Mutations in an antibody Fv directed at a bacterial DUF4252 domain-containing protein

The surface that the antibody Fv covered on its target, a bacterial DUF4252 domain-containing protein, was rich in positive charge. It took in the N-terminus, a lysine-bearing loop, the lysines of the C-terminal end, and a stretch of strands displaying tyrosines beside an arginine. All structures, and all verdicts on whether a mutation helped or harmed binding, were computed rather than measured.

Target sequence: MKLNALILTIAMLPAVAAGAQEGLSVNGLFNGPYRDNVHATETVISGSGLQEYNLSVYHSLTLSGMSDEVPVFEAAVLKDAAGALDKEVAFRNGRLYYGYYTLKPMSDGELNRYLFYLNQHAVGKDKLILIYIEGKAGRADVKKMLKK

Starting Fv: VH: DVQLQESGPSLVKPSQTLSLTCSVTGDSVSSDDWSWIRKFPGNRLEYMGYVSSSGKKYYNPSLKSRISITRDTSKNQYYLDLNSVTTEDTATYYCANDDLDYWGQGTLVTVSA VL: DIVLTQSPATLSVTPGNSVSLSCRASQSVISFLHWYQQKSHESPRLLIKFADDLASGIPSRFSGSGSGTDFTLSINSVETEDFGMYFCQQDDDMPYTFGGGTKLEIK

The two are predicted to dock like this:
């Protein structure tokens, strides 16, 4: 996976607030039934591991196979993306394929919030990828980090 | 580090089945997605297909029903079978992960009577 | 299938000069376009991923740009080890496809 460089250097799990995506429909996906699933990979990074990227939260969930989960993921992403400040979106074969969203900030915060979605089942591949990112970094810098 | 190495015959006769093995080290065959690619004389590259970590398979329609990609997790290997070959199947065959950032060294297979 | 058209087919350059290689897709591939170098008797080497992200270990004289259908690989101040074949590759839709390549050769 070409998105893996940050993920592979990972997995410091300080006692991060479990509700980083609180108020979002995707919160139920990140904090839901996939944590112990053998076909799901979860990566949570916070704190000093993100300082060089000017980020506070990185939370990734990747499902291998499990195409029956696509409707639930798509519905949650589209709901949270309603009112997004910026978006880059592509549909393939009637499904959301690629989505990169700048979400509305929390009312009391200056932190930017981003959601990345890639549904490879839409093109005959096998991964469903959801990434939530929060921090002071701008959209272009976050997109560059996602390409790593 | 992930390493891949192709093995198999360098010469196959027309109408026979071309069978290649990719041996993988540094990763589990069952936990990643794996591909076959070939390069024809004249520098044309063709993606042949993959087998995924969940066991899903994809075959390039250009190969129709001639191609089969399988794996053996106990040997940490995956395989290419290409049936009913012709001289037009002469190429260098590569195994790679599906992101195409780790490649084997390539093996030239010549199809000749 | 998404057709990737590379131009020129051959590019002759004196070391020290800069070049640009073109790749055009028959439909948008967003930024799912990657560049590879292949020298004689070697496997392809990833140079640029996702249109503009330099792969690990690749010299900074290589850069990429573009999105959608038009993509460019640039080599600033070509060195003698840069001669060889260059391919673009898309993974936006199956099957993955490659361009026909550009041969970079010494002038």
């Amino acid at each position: 996976m070409k998105l893996n460089a940050l993920i592979l250097t990972i997995a410091m799990l300080p006692a991060v607030a479990a509700g980083a995506q609180e108020g979002l429909s995707v919160n139920g996906l990140f904090n839901g039934p996939y944590r112990d699933n053998v076909h799901a990979t979860e990566t949570v990074i916070s704190g000093s591991g993100l300082q060089e990227y000017n980020l506070s939260v990185y939370h990734s969930l990747t499902l291998s196979g499990m195409s029956d989960e696509v409707p639930v993921f798509e519905a949650a992403v589209l709901k949270d993306a309603a009112g997004a400040l910026d978006k880059e979106v592509a549909f393939r074969n009637g499904r959301l394929y690629y989505g990169y969203y700048t979400l509305k900030p929390m009312s009391d915060g200056e932190l930017n919030r981003y959601l990345f979605y890639l549904n490879q089942h839409a093109v005959g591949k096998d991964k469903l990828i959801l990434i939530y990112i929060e921090g002071k970094a701008g959209r272009a810098d976050v997109k560059k980090m996602l390409k790593k | 580090d992930v390493q891949l190495q192709e093995s198999g015959p360098s010469l196959v006769k027309p109408s026979q089945t071309l069978s290649l093995t990719c041996s993988v080290t540094g990763d589990s065959v069952s936990s990643d997605d794996w591909s076959w690619i070939r390069k024809f004389p004249g520098n044309r590259l063709e993606y042949m297909g993959y087998v995924s970590s969940s066991g899903k398979k994809y075959y390039n329609p250009s190969l129709k029903s001639r191609i089969s990609i399988t794996r053996d997790t106990s040997k940490n290997q995956y395989y290419l079978d290409l049936n009913s070959v012709t001289t037009e199947d002469t190429a260098t065959y590569y195994c790679a992960n599906d992101d195409l950032d780790y490649w084997g060294q390539g093996t030239l297979v010549t199809v000749s009577a | 299938d998404i057709v990737l058209t590379q131009s020129p087919a051959t590019l002759s350059v004196t070391p020290g000069n800069s070049v640009s290689l073109s790749c055009r897709a028959s439909q948008s591939v967003i930024s799912f376009l990657h560049w590879y170098q292949q020298k004689s008797h070697e496997s392809p080497r990833l140079l640029i991923k996702f249109a503009d992200d330099l792969a690990s270990g690749i010299p900074s004289r290589f850069s990429g740009s573009g999105s959608g259908t038009d993509f460019t690989l640039s080599i600033n101040s070509v060195e003698t080890e840069d001669f060889g074949m260059y391919f673009c590759q898309q993974d936006d839709d199956m099957p993955y496809t490659f361009g026909g390549g550009t041969k970079l050769e010494i002038k």

Binder residues carry the prefix H: (heavy chain) or L: (light chain), and target residues have none. Numbering runs sequentially along each chain and follows no antibody scheme. The starting Fv served as the first running best.

(1) The first candidate was H:Y50S + L:D52S. In CDR-H2, H:Y50 had hydrogen-bonded to the G124 backbone, and in CDR-L2, L:D52 had formed a salt bridge with K147. Predicted binding strength was far lower than for the running best. Neither serine made an appreciable contact, and the H:K56 bond to the K125 backbone and the L:D53 bridge to K148 also disappeared. Serine probably lacked the reach or charge required, although the two effects could not be separated.

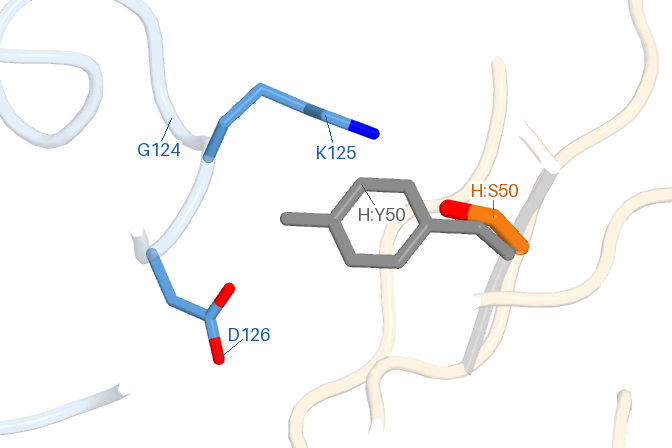
H:Y50S is shown near G124, K125 and D126, with the old side chain gray, the new one orange and target residues blue. These views use one predicted model apiece and draw its polar contacts as dashes; only those that persist from model to model count as bonds in the text.

(2) L:D92V replaced a CDR-L3 aspartate that formed a salt bridge with R92 and a backbone hydrogen bond to Y97. The variant was modelled as much the weaker binder and could not be placed reliably on the target. A branched, nonpolar side chain may have been a poor neighbour for the charged R92.

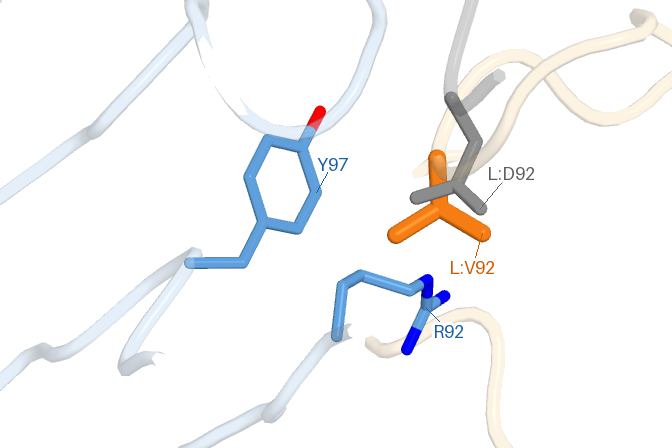
L:D92V is shown with R92 and Y97.

(3) L:D91N removed the charge from a CDR-L3 residue that only grazed Y97. This candidate was predicted to underperform the running best. The asparagine was equally peripheral. Elsewhere, H:Y50 gained contact with K125 and H:S53 bonded to K127, while H:D99 stopped packing against K2. These mixed shifts did not explain the loss.

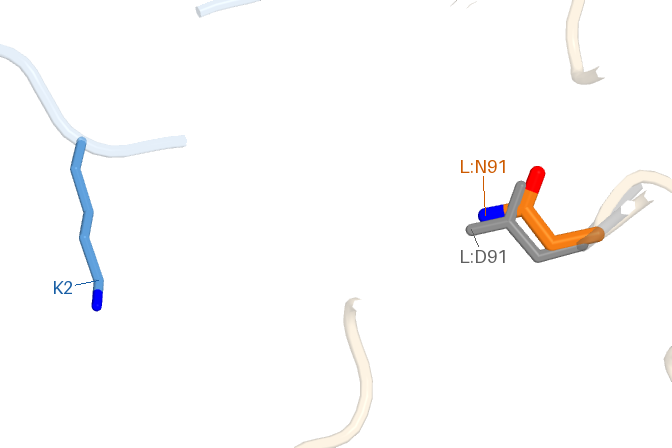
L:D91N is shown with the target's K2.

(4) In L:D53L + L:D92S, the first aspartate, in CDR-L2, had rested on K147 and paired with K148, and the second had engaged R92 and Y97. The computed outcome was a gain in binding, and the candidate became the running best. L:L53 lay against K144, K147 and K148, L:S92 hydrogen-bonded to R92 and kept the backbone bond to Y97, and H:Y50 gained contact with K125. Lysines have long hydrocarbon stems, so nonpolar packing plausibly made up for a lost salt bridge, but neither mutation could be credited alone.

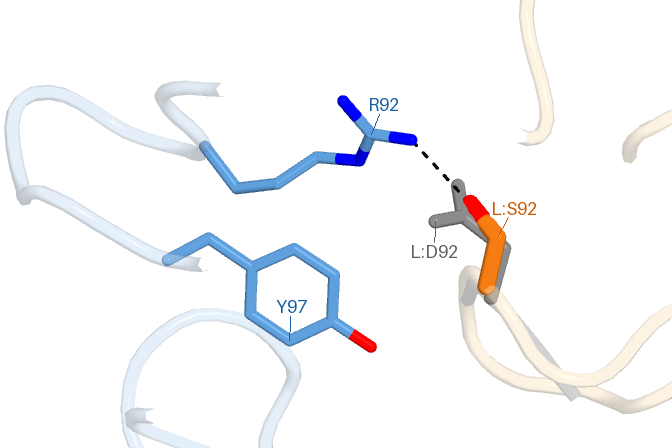
L:D92S is shown beside R92 and Y97.

(5) H:K56N + L:S92I altered that serine again, together with a CDR-H2 lysine that bonded to the G124 and K125 backbones and lay against K125 and D126. Predicted binding fell far below that of the running best. H:N56 bonded only to D126, although H:Y50 picked up a bond to G124. L:I92 held on to Y97 but lost R92, as did L:S28, and L:I30 left A90 and Y97. The earlier valine result suggested that isoleucine contributed to the loss.

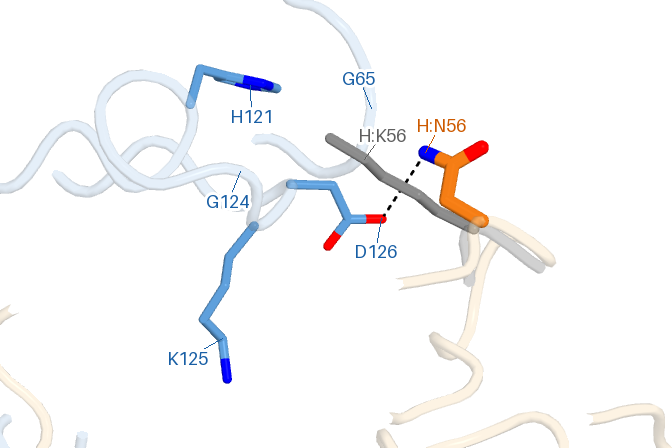
H:K56N is shown among G65, H121, G124, K125 and D126.

(6) L:F50L exchanged a CDR-L2 ring that contacted the target's M1, L3 and K147. The variant was the weaker binder in the prediction. Leucine retained M1 and K147, including the backbone bond to the latter, but no longer reached target residue L3. Packing of L:L53 against K144 and of L:Y96 against K125 also lapsed. The broader ring probably spanned the target's two ends better.

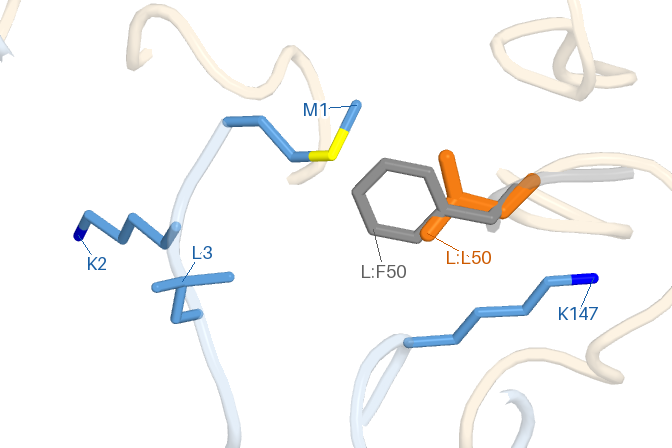
L:F50L is shown with target residues M1, K2, L3 and K147.

(7) H:D98L replaced the CDR-H3 aspartate that formed a salt bridge with K125. The candidate was expected to underperform the running best by a wide margin, and no dependable binding arrangement emerged. Leucine is similar in size to aspartate but uncharged, which suggested that K125 needed a counter-charge here.

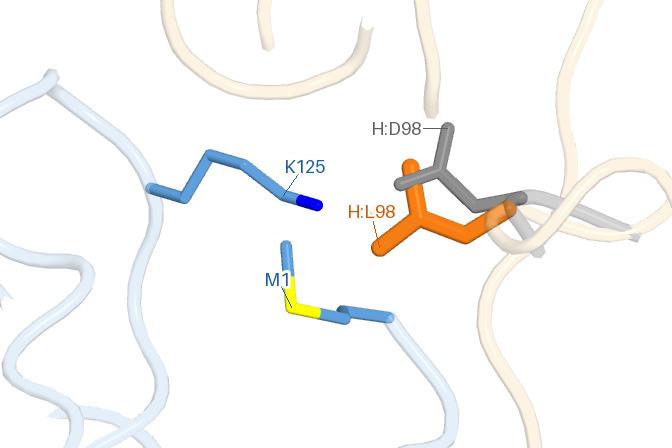
H:D98L is overlaid on the earlier design's pose, near M1 and K125.

(8) H:K56Y + L:I30V + L:Y96R changed three loops. H:K56 had held the segment from G124 to D126, L:I30 in CDR-L1 had covered A90, Y97 and Y98, and L:Y96 in CDR-L3 had bonded to and leaned on K125. The modelled result was a large loss of binding. H:Y56 kept G124 and D126, L:V30 reached only Y98, and L:R96 brought positive charge close to K125, which traded its salt bridge from H:D98 to L:D91. Repulsion and thinner packing were both plausible causes.

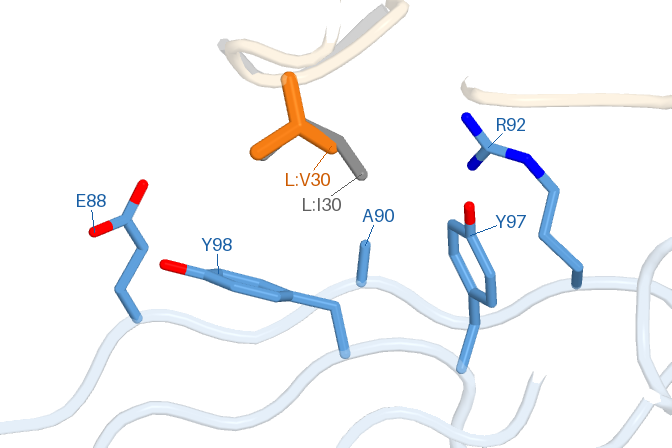
L:I30V is shown with E88, A90, R92, Y97 and Y98.

(9) L:F32S altered a CDR-L1 phenylalanine seated against M1, Y97, Y98 and L118. Computed binding strength was far lower than for the running best, and the variant's position on the target was uncertain. A small polar side chain presumably left this hydrophobic patch uncovered.

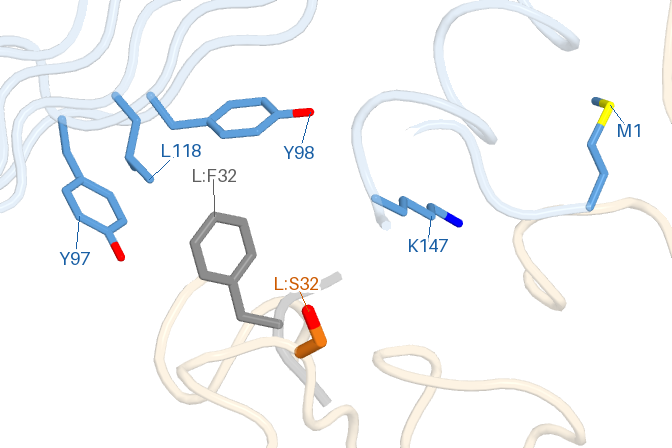
L:F32S is shown with M1, Y97, Y98, L118 and K147.

(10) L:D91M + L:M94H lay within CDR-L3, where L:D91 had only brushed M1 and Y97 and L:M94 had rested against K125. The variant was predicted to be much the weaker binder. It yielded no trustworthy complex, so contacts could not explain the result. Together with L:D91N, it hinted that this aspartate mattered more than its sparse contacts implied, although the histidine may also have been responsible.

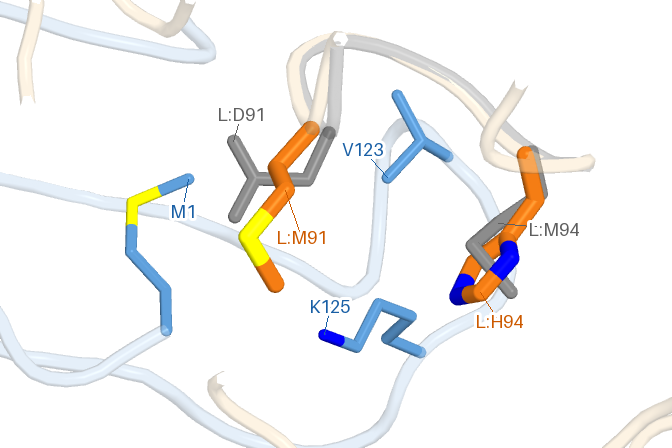
L:D91M + L:M94H is overlaid on the earlier design's pose, with M1, V123 and K125.

(11) H:K56H changed only the lysine that lay along G124, K125 and D126. The candidate was predicted to outbind the running best and took its place. Histidine kept the G124 backbone bond and the packing against K125 and D126. The bond to the K125 backbone was lost, as were the H:D99 bond to M1 and the L:Y96 packing against K125, so the contacts did not account for the gain. Removing a positive charge beside a lysine-rich loop may have helped. Asparagine and tyrosine had also removed it, but their accompanying mutations could have masked any benefit.

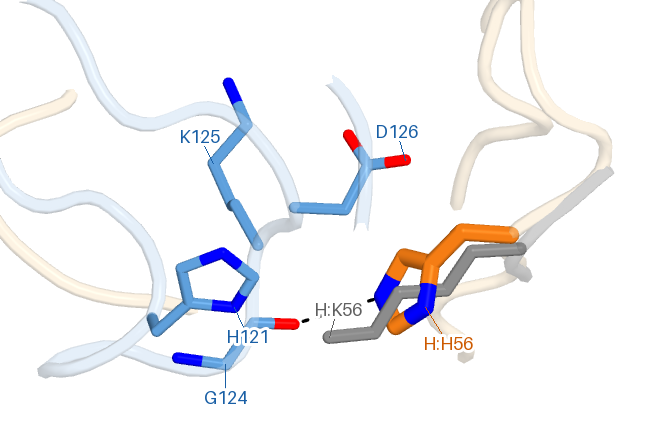
H:K56H is shown with H121, G124, K125 and D126.

(12) L:V29I + L:S92T enlarged a CDR-L1 valine that scarcely met R92 and the serine that bonded to R92 and Y97. The predicted outcome was a loss of binding. L:I29 remained marginal, while L:T92 kept the R92 bond but lost the backbone bond to Y97. Threonine, like valine and isoleucine, branches next to the backbone, a shape that may fit this position poorly, although an effect of L:V29I was not excluded.

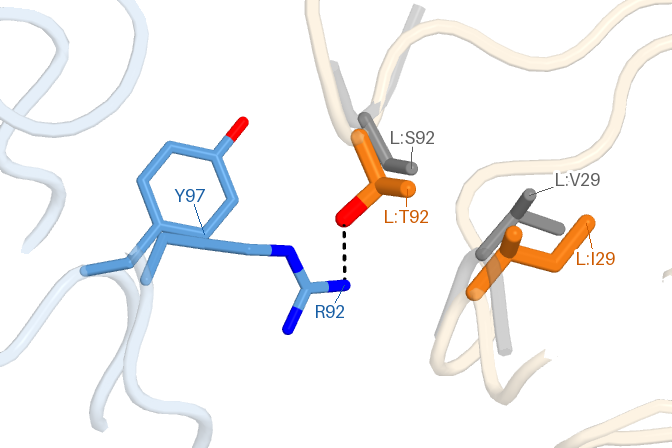
L:V29I + L:S92T is shown beside R92 and Y97.

(13) In L:S31D + L:L53F + L:L54S, the CDR-L1 serine had lightly touched E88 and K143, L:L53 had lain across K144, K147 and K148, and its neighbour L:L54 had made no consistent contact. Predicted binding strength was higher than for the running best, and all three mutations were carried forward. L:D31 formed salt bridges with K143 and K147, despite the nearby negative charge of E88. L:F53 covered the same lysines as before, and L:S54 stayed out of the interface. The new bridges were the most visible explanation, but no variant isolated them.

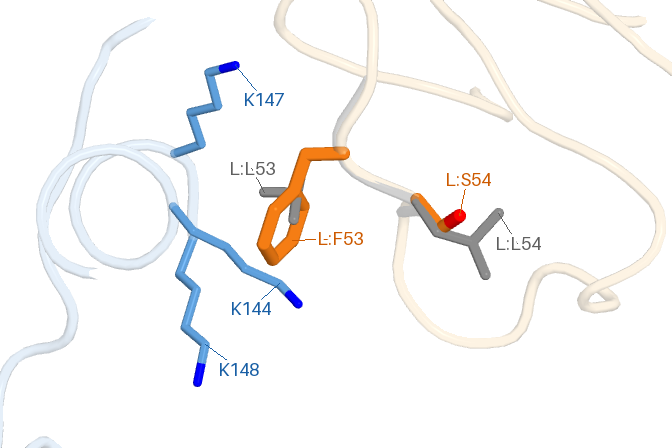
L:L53F + L:L54S is shown with K144, K147 and K148.

(14) H:D99S + L:I30G shortened a CDR-H3 aspartate, which contacted M1 and K2 and bonded to the K2 backbone, and the isoleucine over A90, Y97 and Y98. The variant was modelled as a weaker binder than the running best. H:S99 held only K2, L:G30 merely grazed Y98, and packing by H:H56, L:F32 and L:M94 thinned. L:D93 gained a salt bridge with R92, but the lost packing probably outweighed it.

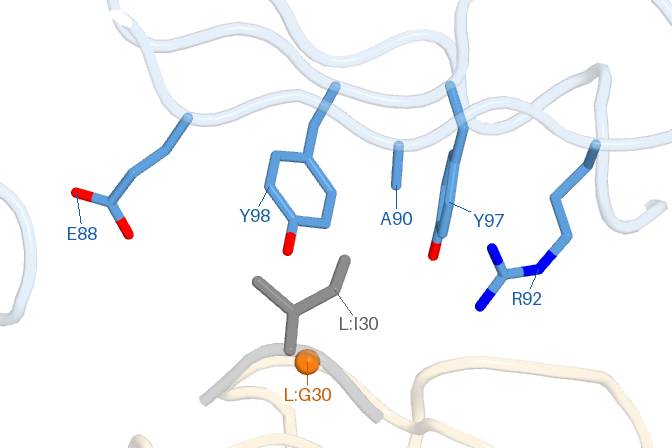
L:I30G is shown with E88, A90, R92, Y97 and Y98.

The best design overall was candidate 13, which differed from the start by H:K56H + L:S31D + L:D53F + L:L54S + L:D92S. It was predicted to bind far better than the starting Fv, and its interface was modelled with confidence.

Final Fv: VH: DVQLQESGPSLVKPSQTLSLTCSVTGDSVSSDDWSWIRKFPGNRLEYMGYVSSSGHKYYNPSLKSRISITRDTSKNQYYLDLNSVTTEDTATYYCANDDLDYWGQGTLVTVSA VL: DIVLTQSPATLSVTPGNSVSLSCRASQSVIDFLHWYQQKSHESPRLLIKFADFSASGIPSRFSGSGSGTDFTLSINSVETEDFGMYFCQQDSDMPYTFGGGTKLEIK

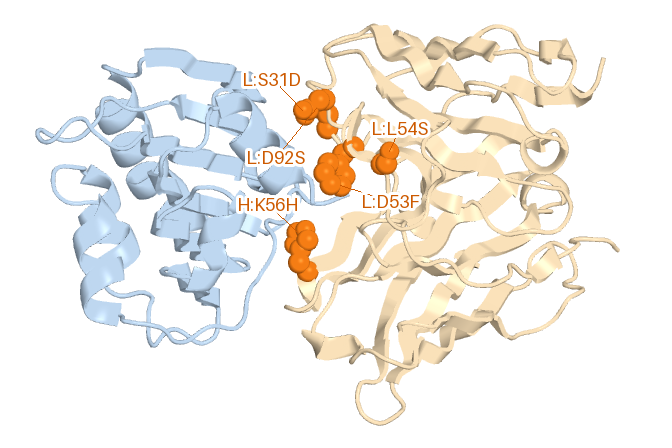
The whole final complex is shown with the target pale blue, the binder pale orange and the side chains that differ from the start as orange spheres.

Overall, the predictions favored a binder that met this target's lysines with acidic side chains and its nonpolar surfaces with large hydrophobic ones. Single mutations gave the clearest support to an aspartate at H:98 facing K125, an aromatic ring at L:32 over Y97, Y98 and L118, and another at L:50 between the target's termini. They also favored histidine over lysine at H:56, and aspartate over asparagine at L:91. Combined mutations pointed, less firmly, to acids at L:31 and L:52 near the C-terminal helix, leucine or phenylalanine at L:53 across the lysine stems, isoleucine at L:30, tyrosine at H:50, and a small, unbranched polar residue at L:92 beside R92. The predictions disfavored shrinking the hydrophobic contacts, placing valine, isoleucine or threonine at L:92, and confronting K125 with positive charge or depriving it of its acidic partner.